# Design review: a minibinder against a clostridial DUF1540 domain-containing protein

Target sequence: MTILKCSATKCLYNENELCSRGDIEITGDNAHRADETNCGSFRDRATAGMTNSKAHHCGCEKINIDCKAQECTYNDQRKCTASAIDVVGCSTDGCNETKCNTFSCKC

Starting binder sequence: SRRRFRRYVMRILRRLRRRLEKRKSARARRLLRIVSSLRYMVKKDPTEEVLIRALIIAIIIRRIIMQ

Predicted structure:
């Protein structure tokens, strides 16, 4: 379990910079830099309001992270071993890009 | 390979983003939105078609900002 802080306020699951999901997926197979990673669980709040998607309300500071960024020093068999991570969103209008800002390359 | 091509495209887009972030013009903001959209697509679904389209647009944007 890893403490998550998330600044991707456009995400449906973002609640006061915490994630309402009990688990997330970080993508970035073959990533060598943090900006090549992505939160695969991201859902744009604006478009989600046009569906019956339900938000998970776990209120968790600690979540389970399934991480495909296998080049990361914290990645152990697709699980994050960092005690805390920071997921950063994009502030530009119309940008849904996310990244794991804690990513550290074994490279 | 597609993984190496993806990393190359992401590197170009990263450099363009850095250059555009330094500028304060309305044109730079519009181009930055385009670059951000390309980065999102490349990170989400890096098919060969997406990568080629992103590279072409990135080259066009680079030409615009180097004038």
């Amino acid at each position: 379990m890893t403490i998550l802080k998330c600044s991707a306020t456009k995400c449906l699951y973002n609640e006061n910079e915490l994630c309402s999901r009990g688990d997330i997926e970080i993508t970035g197979d073959n990533a060598h830099r943090a900006d090549e990673t992505n939160c695969g669980s991201f859902r744009d709040r604006a478009t989600a309001g046009m569906t019956n998607s339900k938000a998970h309300h776990c209120g968790c500071e600690k979540i389970n992270i399934d991480c495909k960024a296998q080049e990361c020093t914290y990645n152990d068999q697709r699980k994050c071993t960092a005690s805390a991570i920071d997921v950063v969103g994009c502030s530009t209008d119309g940008c849904n890009e996310t990244k794991c800002n804690t990513f550290s390359c074994k490279c | 390979s597609r993984r190496r091509f993806r990393r190359y495209v992401m590197r170009i887009l990263r450099r363009l983003r850095r250059r555009l972030e330094k500028r304060k013009s309305a044109r730079a903001r519009r181009l930055l939105r385009i670059v951000s959209s390309l980065r999102y697509m490349v990170k989400k679904d890096p098919t060969e078609e997406v990568l080629i389209r992103a590279l072409i647009i990135a080259i066009i944007i680079r030409r615009i900002i180097m004038q």

All structures were generated by a model, and the effects on binding were predicted from them rather than measured.

## 1. Arg17Glu

Relative to the starting design, the first incumbent, Arg17Glu made the predicted interaction weaker. Arg17, on binder helix 1, had only grazed target Glu97, and the variant could not be placed reliably on the target. Bringing a negative charge near that glutamate probably introduced repulsion.

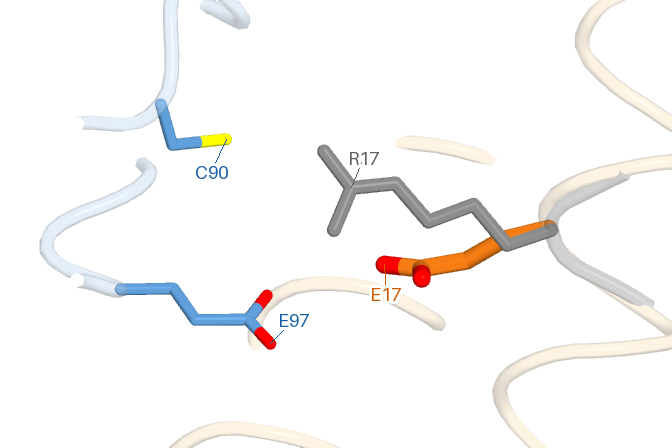
Arg17Glu laid onto the incumbent's pose, with the old side chain gray, the new one orange, and target Cys90 and Glu97 blue. Each close-up shows one of several predicted models, with close polar atoms joined by dashes; the text goes by what most predictions agree on, which may be fewer bonds.

## 2. Lys43Ala

For the Lys43Ala variant, predicted affinity fell. Lys43, on binder helix 2, had hydrogen-bonded to the backbone of target Asp35, Thr37 and Thr98 and formed a salt bridge with Glu97. Alanine can do neither, which may explain why no dependable pose emerged.

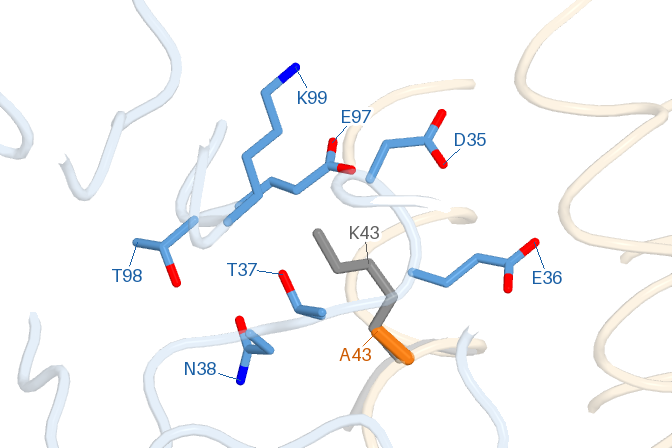
Lys43Ala laid onto the incumbent's pose near target Asp35, Thr37, Glu97 and Thr98.

## 3. Ser36Asn

The prediction for Ser36Asn was essentially unchanged binding, so the incumbent stayed. At this helix 2 position, serine and asparagine both rested against target Cys95. The larger amide apparently fitted without adding anything useful.

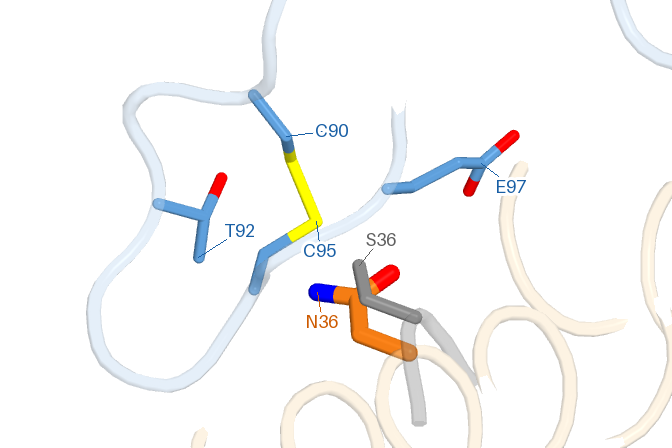
Ser36Asn beside target Cys90, Thr92, Cys95 and Glu97.

## 4. Arg33Leu and Arg39Asn

With Arg33Leu and Arg39Asn together, predicted recognition of the target was poorer. On helix 2, binder Arg33 had lain against target Asp93, while binder Arg39 had formed salt bridges with target Asp35 and Glu97. The variant's placement was uncertain. Losing positive charge beside these acids was a plausible cause, but the two changes were not separated.

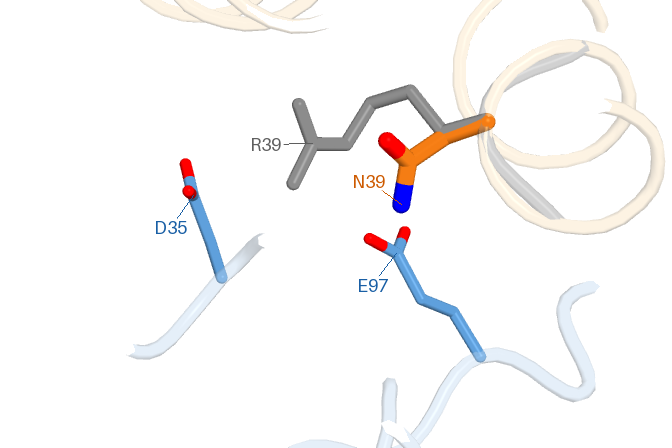
Arg39Asn laid onto the incumbent's pose near target Asp35 and Glu97.

## 5. Tyr40Asn

Tyr40Asn appeared to leave computed affinity lower. The tyrosine on helix 2 had leaned against target Asn96 and Glu97, and no convincing pose was found without it. Asparagine probably offered too little surface to replace the ring.

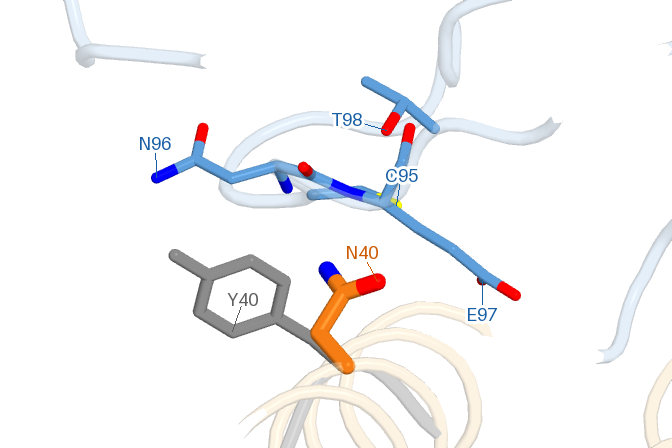
Tyr40Asn laid onto the incumbent's pose near target Asn96 and Glu97.

## 6. Arg3Ala

Once Arg3Ala was introduced, the binder was predicted to bind far more tightly, and this variant became the incumbent. Near the start of helix 1, a salt bridge to target Asp29 gave way to alanine contact with target Asn30. Binder Arg14 also gained a salt bridge with target Asp35. The shorter side chain may have let the helix settle better, outweighing the lost charge pair.

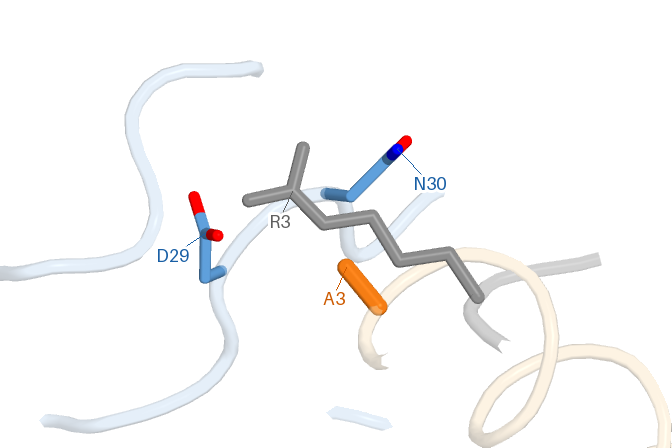
Arg3Ala beside target Asp29 and Asn30.

## 7. Met10Ile and Ser36Lys

Relative to the new incumbent, Met10Ile with Ser36Lys made the modelled interaction much weaker. Met10 on helix 1 had contacted target Glu36, and binder Ser36 had contacted target Cys95. No reliable pose remained. Branched isoleucine might have lacked methionine's reach, or lysine might have crowded its site, but neither was tested alone.

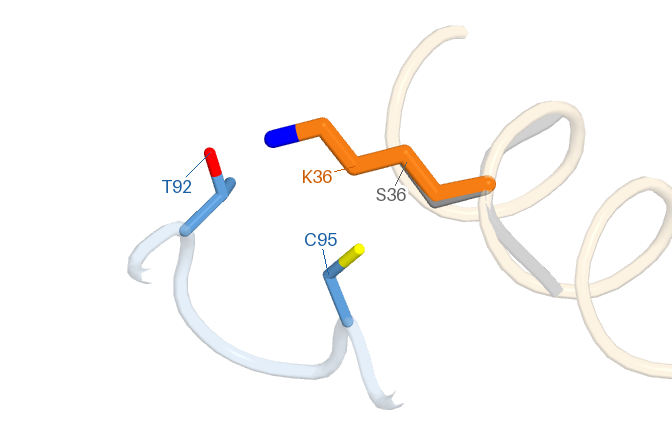
Ser36Lys laid onto the incumbent's pose near target Thr92 and Cys95.

## 8. Arg39Gln

For the Arg39Gln variant, predicted affinity fell sharply. Binder Arg39 had paired with target Asp35 and Glu97, and its replacement left the complex poorly defined. Glutamine can donate hydrogen bonds but is shorter and neutral, suggesting that this position needed charge, reach or both.

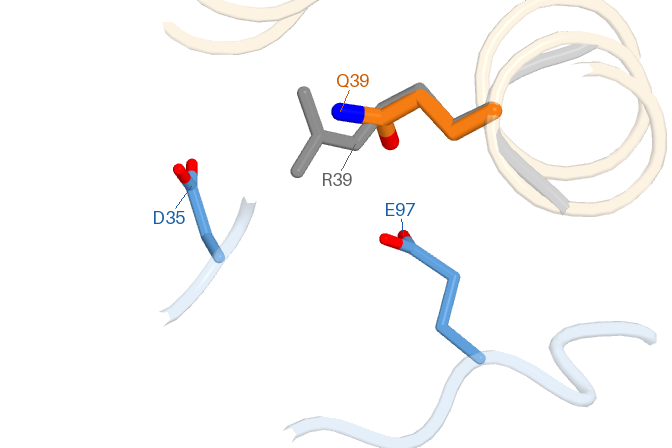
Arg39Gln laid onto the incumbent's pose near target Asp35 and Glu97.

## 9. Arg14Gln

The prediction for Arg14Gln was greatly weakened binding. Arg14, on helix 1, had sat against the like-charged target Arg33 while forming salt bridges with target Asp35 and Glu36. Glutamine gave no trustworthy pose, so those attractions apparently mattered more than relief from the repulsion.

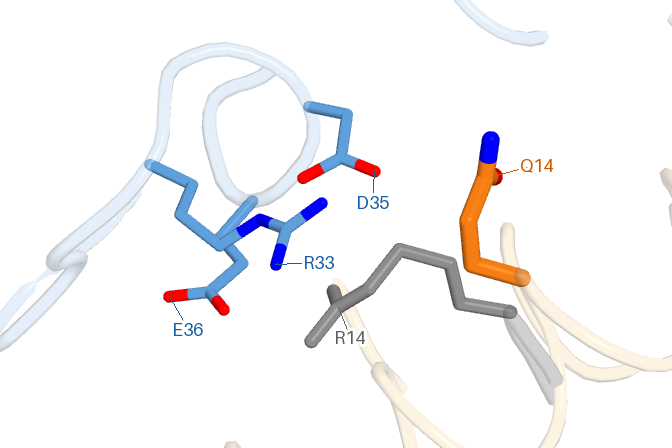
Arg14Gln beside target Arg33, Asp35 and Glu36.

## 10. Arg17Glu

With Arg17Glu added to the Ala3 incumbent, predicted recognition was far poorer. In this background, binder Arg17 had formed salt bridges with target Asp35 and Glu97. Reversing its charge probably turned attraction into repulsion, and the binder again found no settled position.

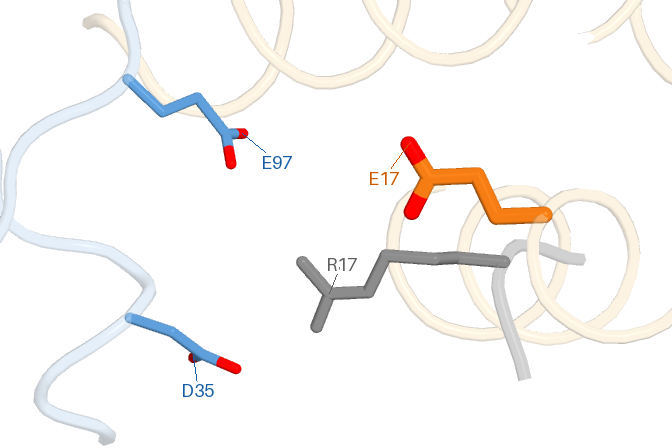
Arg17Glu beside target Asp35 and Glu97.

## 11. Lys44Tyr

Lys44Tyr seemed to leave predicted affinity much lower. Lys44, at the end of helix 2, had only brushed target Asn38, yet the tyrosine variant could not be positioned with confidence. Losing so slight a contact did not explain the result, though the ring may have been hard to accommodate.

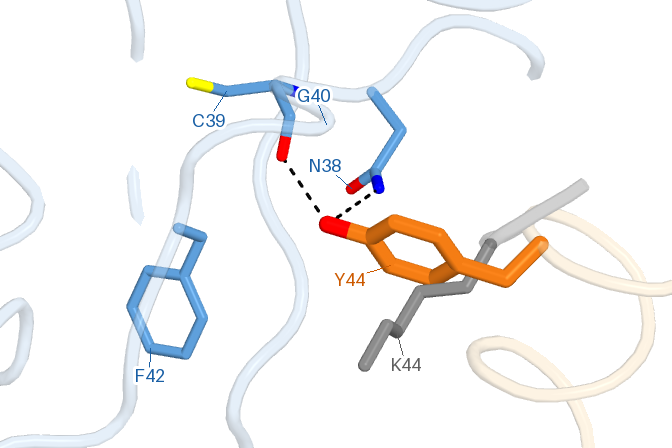
Lys44Tyr beside target Asn38, Cys39, Gly40 and Phe42.

## 12. Lys44Gln

With Lys44Gln in place, the binder was expected to bind more tightly, and the change joined Arg3Ala in the incumbent. Glutamine made only glancing contact with target Thr27 and Asn38. Neighbouring binder Asp45 came against target Thr27 but also approached the like-charged Glu25. These mixed contacts did not clearly explain the gain.

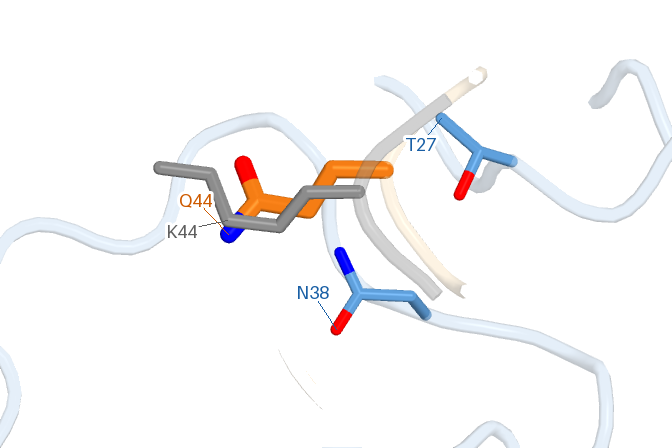
Lys44Gln beside target Thr27 and Asn38.

## 13. Tyr40Asn

Relative to this incumbent, Tyr40Asn made the predicted interaction far weaker. Tyrosine had pressed against target Phe42, Asn96 and Glu97, whereas asparagine merely skimmed target Asn38, Asn96 and Glu97. Some contacts appeared elsewhere, but helix 1 lost others, including the bridge from binder Arg17 to target Asp35. The ring may have helped seat both helices.

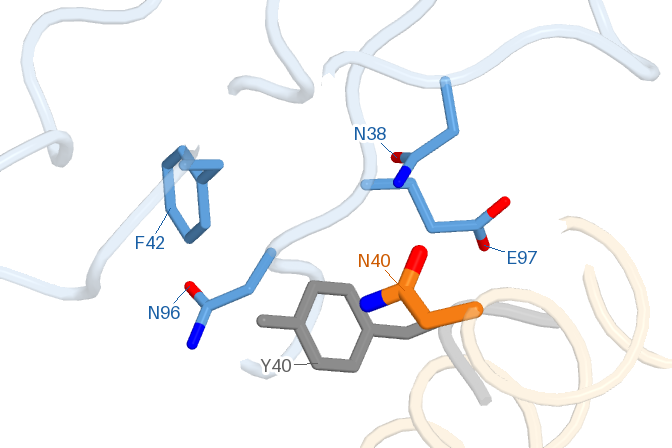
Tyr40Asn beside target Asn38, Phe42, Asn96 and Glu97.

## 14. Arg7Gly and Arg14Ile

For the variant combining Arg7Gly and Arg14Ile, computed affinity dropped steeply. On helix 1, Arg7 had lain along target Asn30, His32 and Glu36, and Arg14 had bridged target Asp35 and Glu36. No secure pose survived. Lost contacts and glycine's tendency to destabilize helices could both have contributed, though each change's share was unresolved.

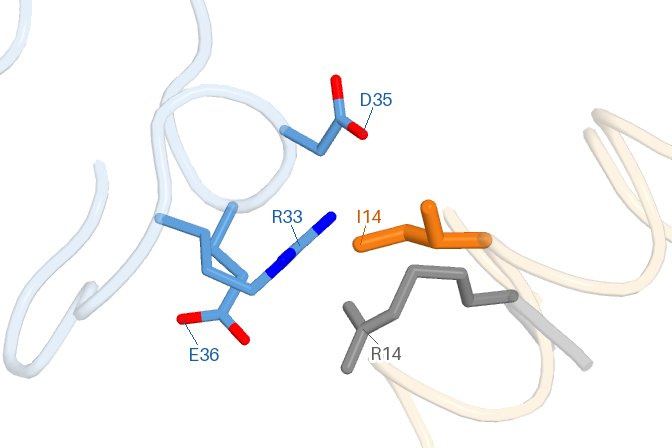
Arg14Ile beside target Arg33, Asp35 and Glu36.

## 15. Asp45Asn

The prediction for Asp45Asn was roughly unchanged binding, and the change was not kept. In the binder loop after helix 2, aspartate had touched target Thr27 and paired with Lys68 while lying near the acidic Glu25. Asparagine held no consistent contact, and nearby hydrogen bonds rearranged. Removing an attraction and a repulsion together may have balanced out.

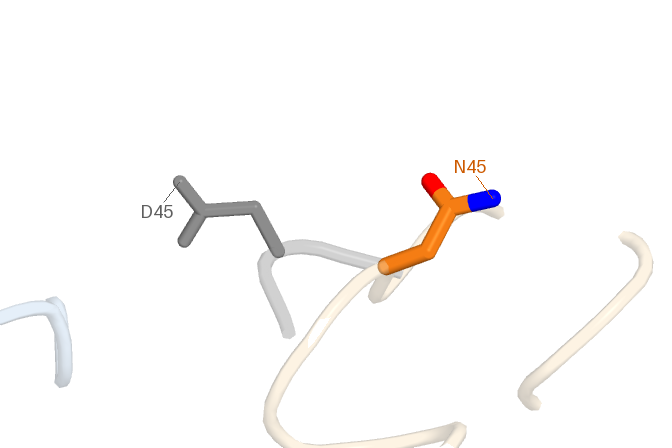
Asp45Asn with the old binder laid onto the new pose and no target residue close enough to draw.

## 16. Lys43Asn

In the Lys43Asn variant, predicted recognition was much poorer. Asparagine kept a backbone hydrogen bond to target Thr27 and contact with Asn38. It lost the salt bridge to target Glu97 and the bonds to the backbone of Asp35, Thr37 and Thr98. As with alanine, the likely deficit was a charged amine on a chain long enough to reach them.

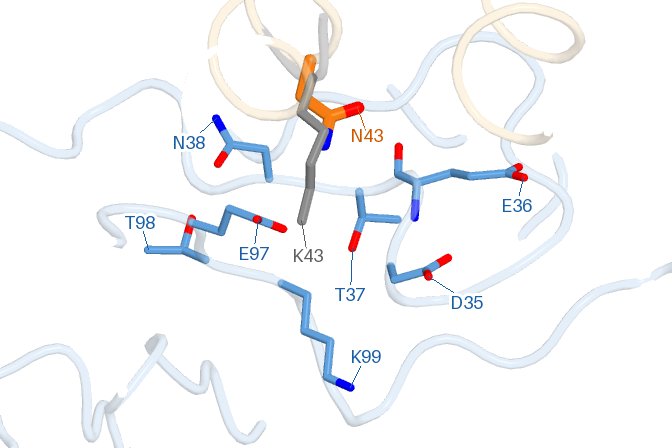
Lys43Asn beside target Asp35, Thr37, Asn38, Glu97 and Thr98.

## 17. Ser36His

Ser36His appeared to leave predicted affinity higher, and it was carried forward. Histidine retained the contact with target Cys95 and added a hydrogen bond to Glu97, although binder Arg17 lost its bridge to that glutamate. Neither serine nor asparagine had made this bond in the comparisons at position 36, so the imidazole's reach plausibly helped.

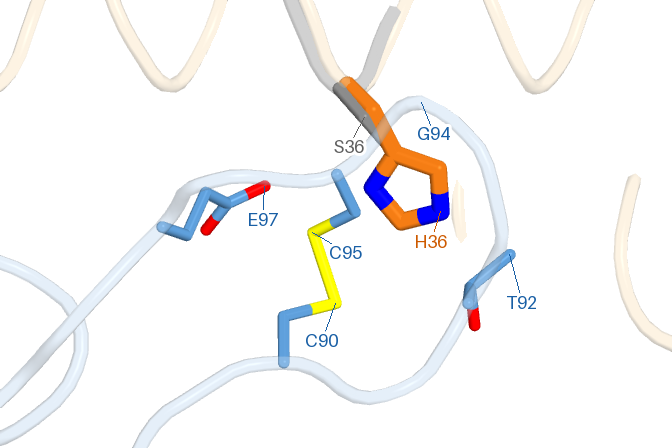
Ser36His beside target Thr92, Cys95 and Glu97.

## 18. Arg6Phe and Gln44Leu

Once Arg6Phe and Gln44Leu were introduced, the binder was predicted to bind more tightly, and both were kept. On helix 1, arginine's hydrogen bonds to the backbone of target Asp29 and Glu36 gave way to ring contact with Asn30 and Glu36. Binder Leu44 only grazed target Thr27, Asn38 and Gly40.

Binder Arg39 gained a hydrogen bond to the target Asp35 backbone and binder Lys43 made broader contact, while binder Asp45 lost its bridge to target Lys68. A closer fit may have outweighed the polar losses, but neither change could be credited alone.

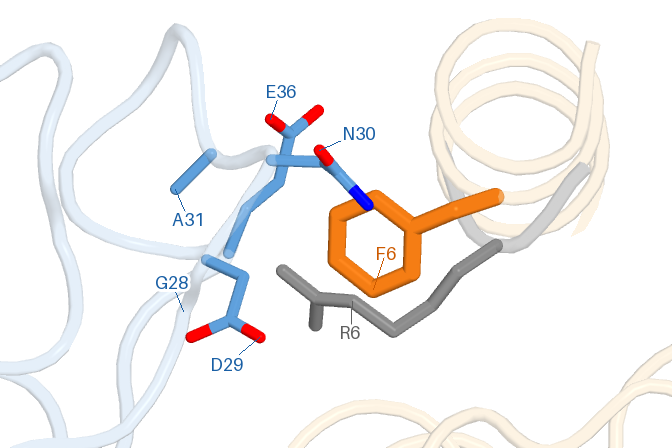
Arg6Phe beside target Asp29, Asn30 and Glu36.

## The resulting design

The best design carried Arg3Ala, Arg6Phe, Ser36His and Lys44Leu, the last by way of glutamine. Its interface was modelled with confidence, and its predicted binding was far better than the starting design's.

Final binder sequence: SRARFFRYVMRILRRLRRRLEKRKSARARRLLRIVHSLRYMVKLDPTEEVLIRALIIAIIIRRIIMQ

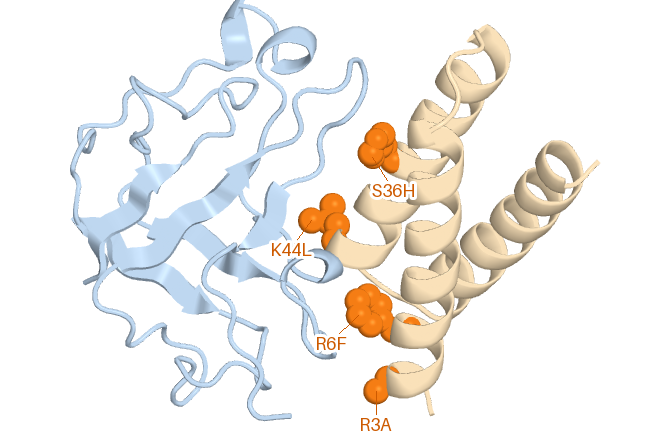
The whole final complex, with the target pale blue, the binder pale orange and the changed side chains as orange spheres.

## What this target wants from a binder

The predictions favored long, positively charged side chains around target Asp35, Glu36 and Glu97. Binder Arg14, Arg17, Arg39 and Lys43 supplied them, with the lysine also bonding to the target backbone. Every replacement tried at these positions weakened predicted binding.

Around that core, the predictions favored a broad aromatic ring at binder position 40, against target Asn96 and Glu97, and a histidine at 36 that could hydrogen-bond to Glu97. Small alanine at binder position 3, beside target Asn30, gave the clearest gain. Binder Phe6 and Leu44 were supported only as a pair. Binder Arg7 and Met10 contacted target His32 and Glu36 respectively and seemed worth retaining, although neither was changed alone.

The changes to avoid in the binder were an acid at 17, shorter neutral residues at 14, 39 or 43, asparagine at 40 and tyrosine at 44. A salt bridge's value appeared to depend on its location: those to target Asp29 and Lys68 were expendable, while the residues serving the central acidic patch were not.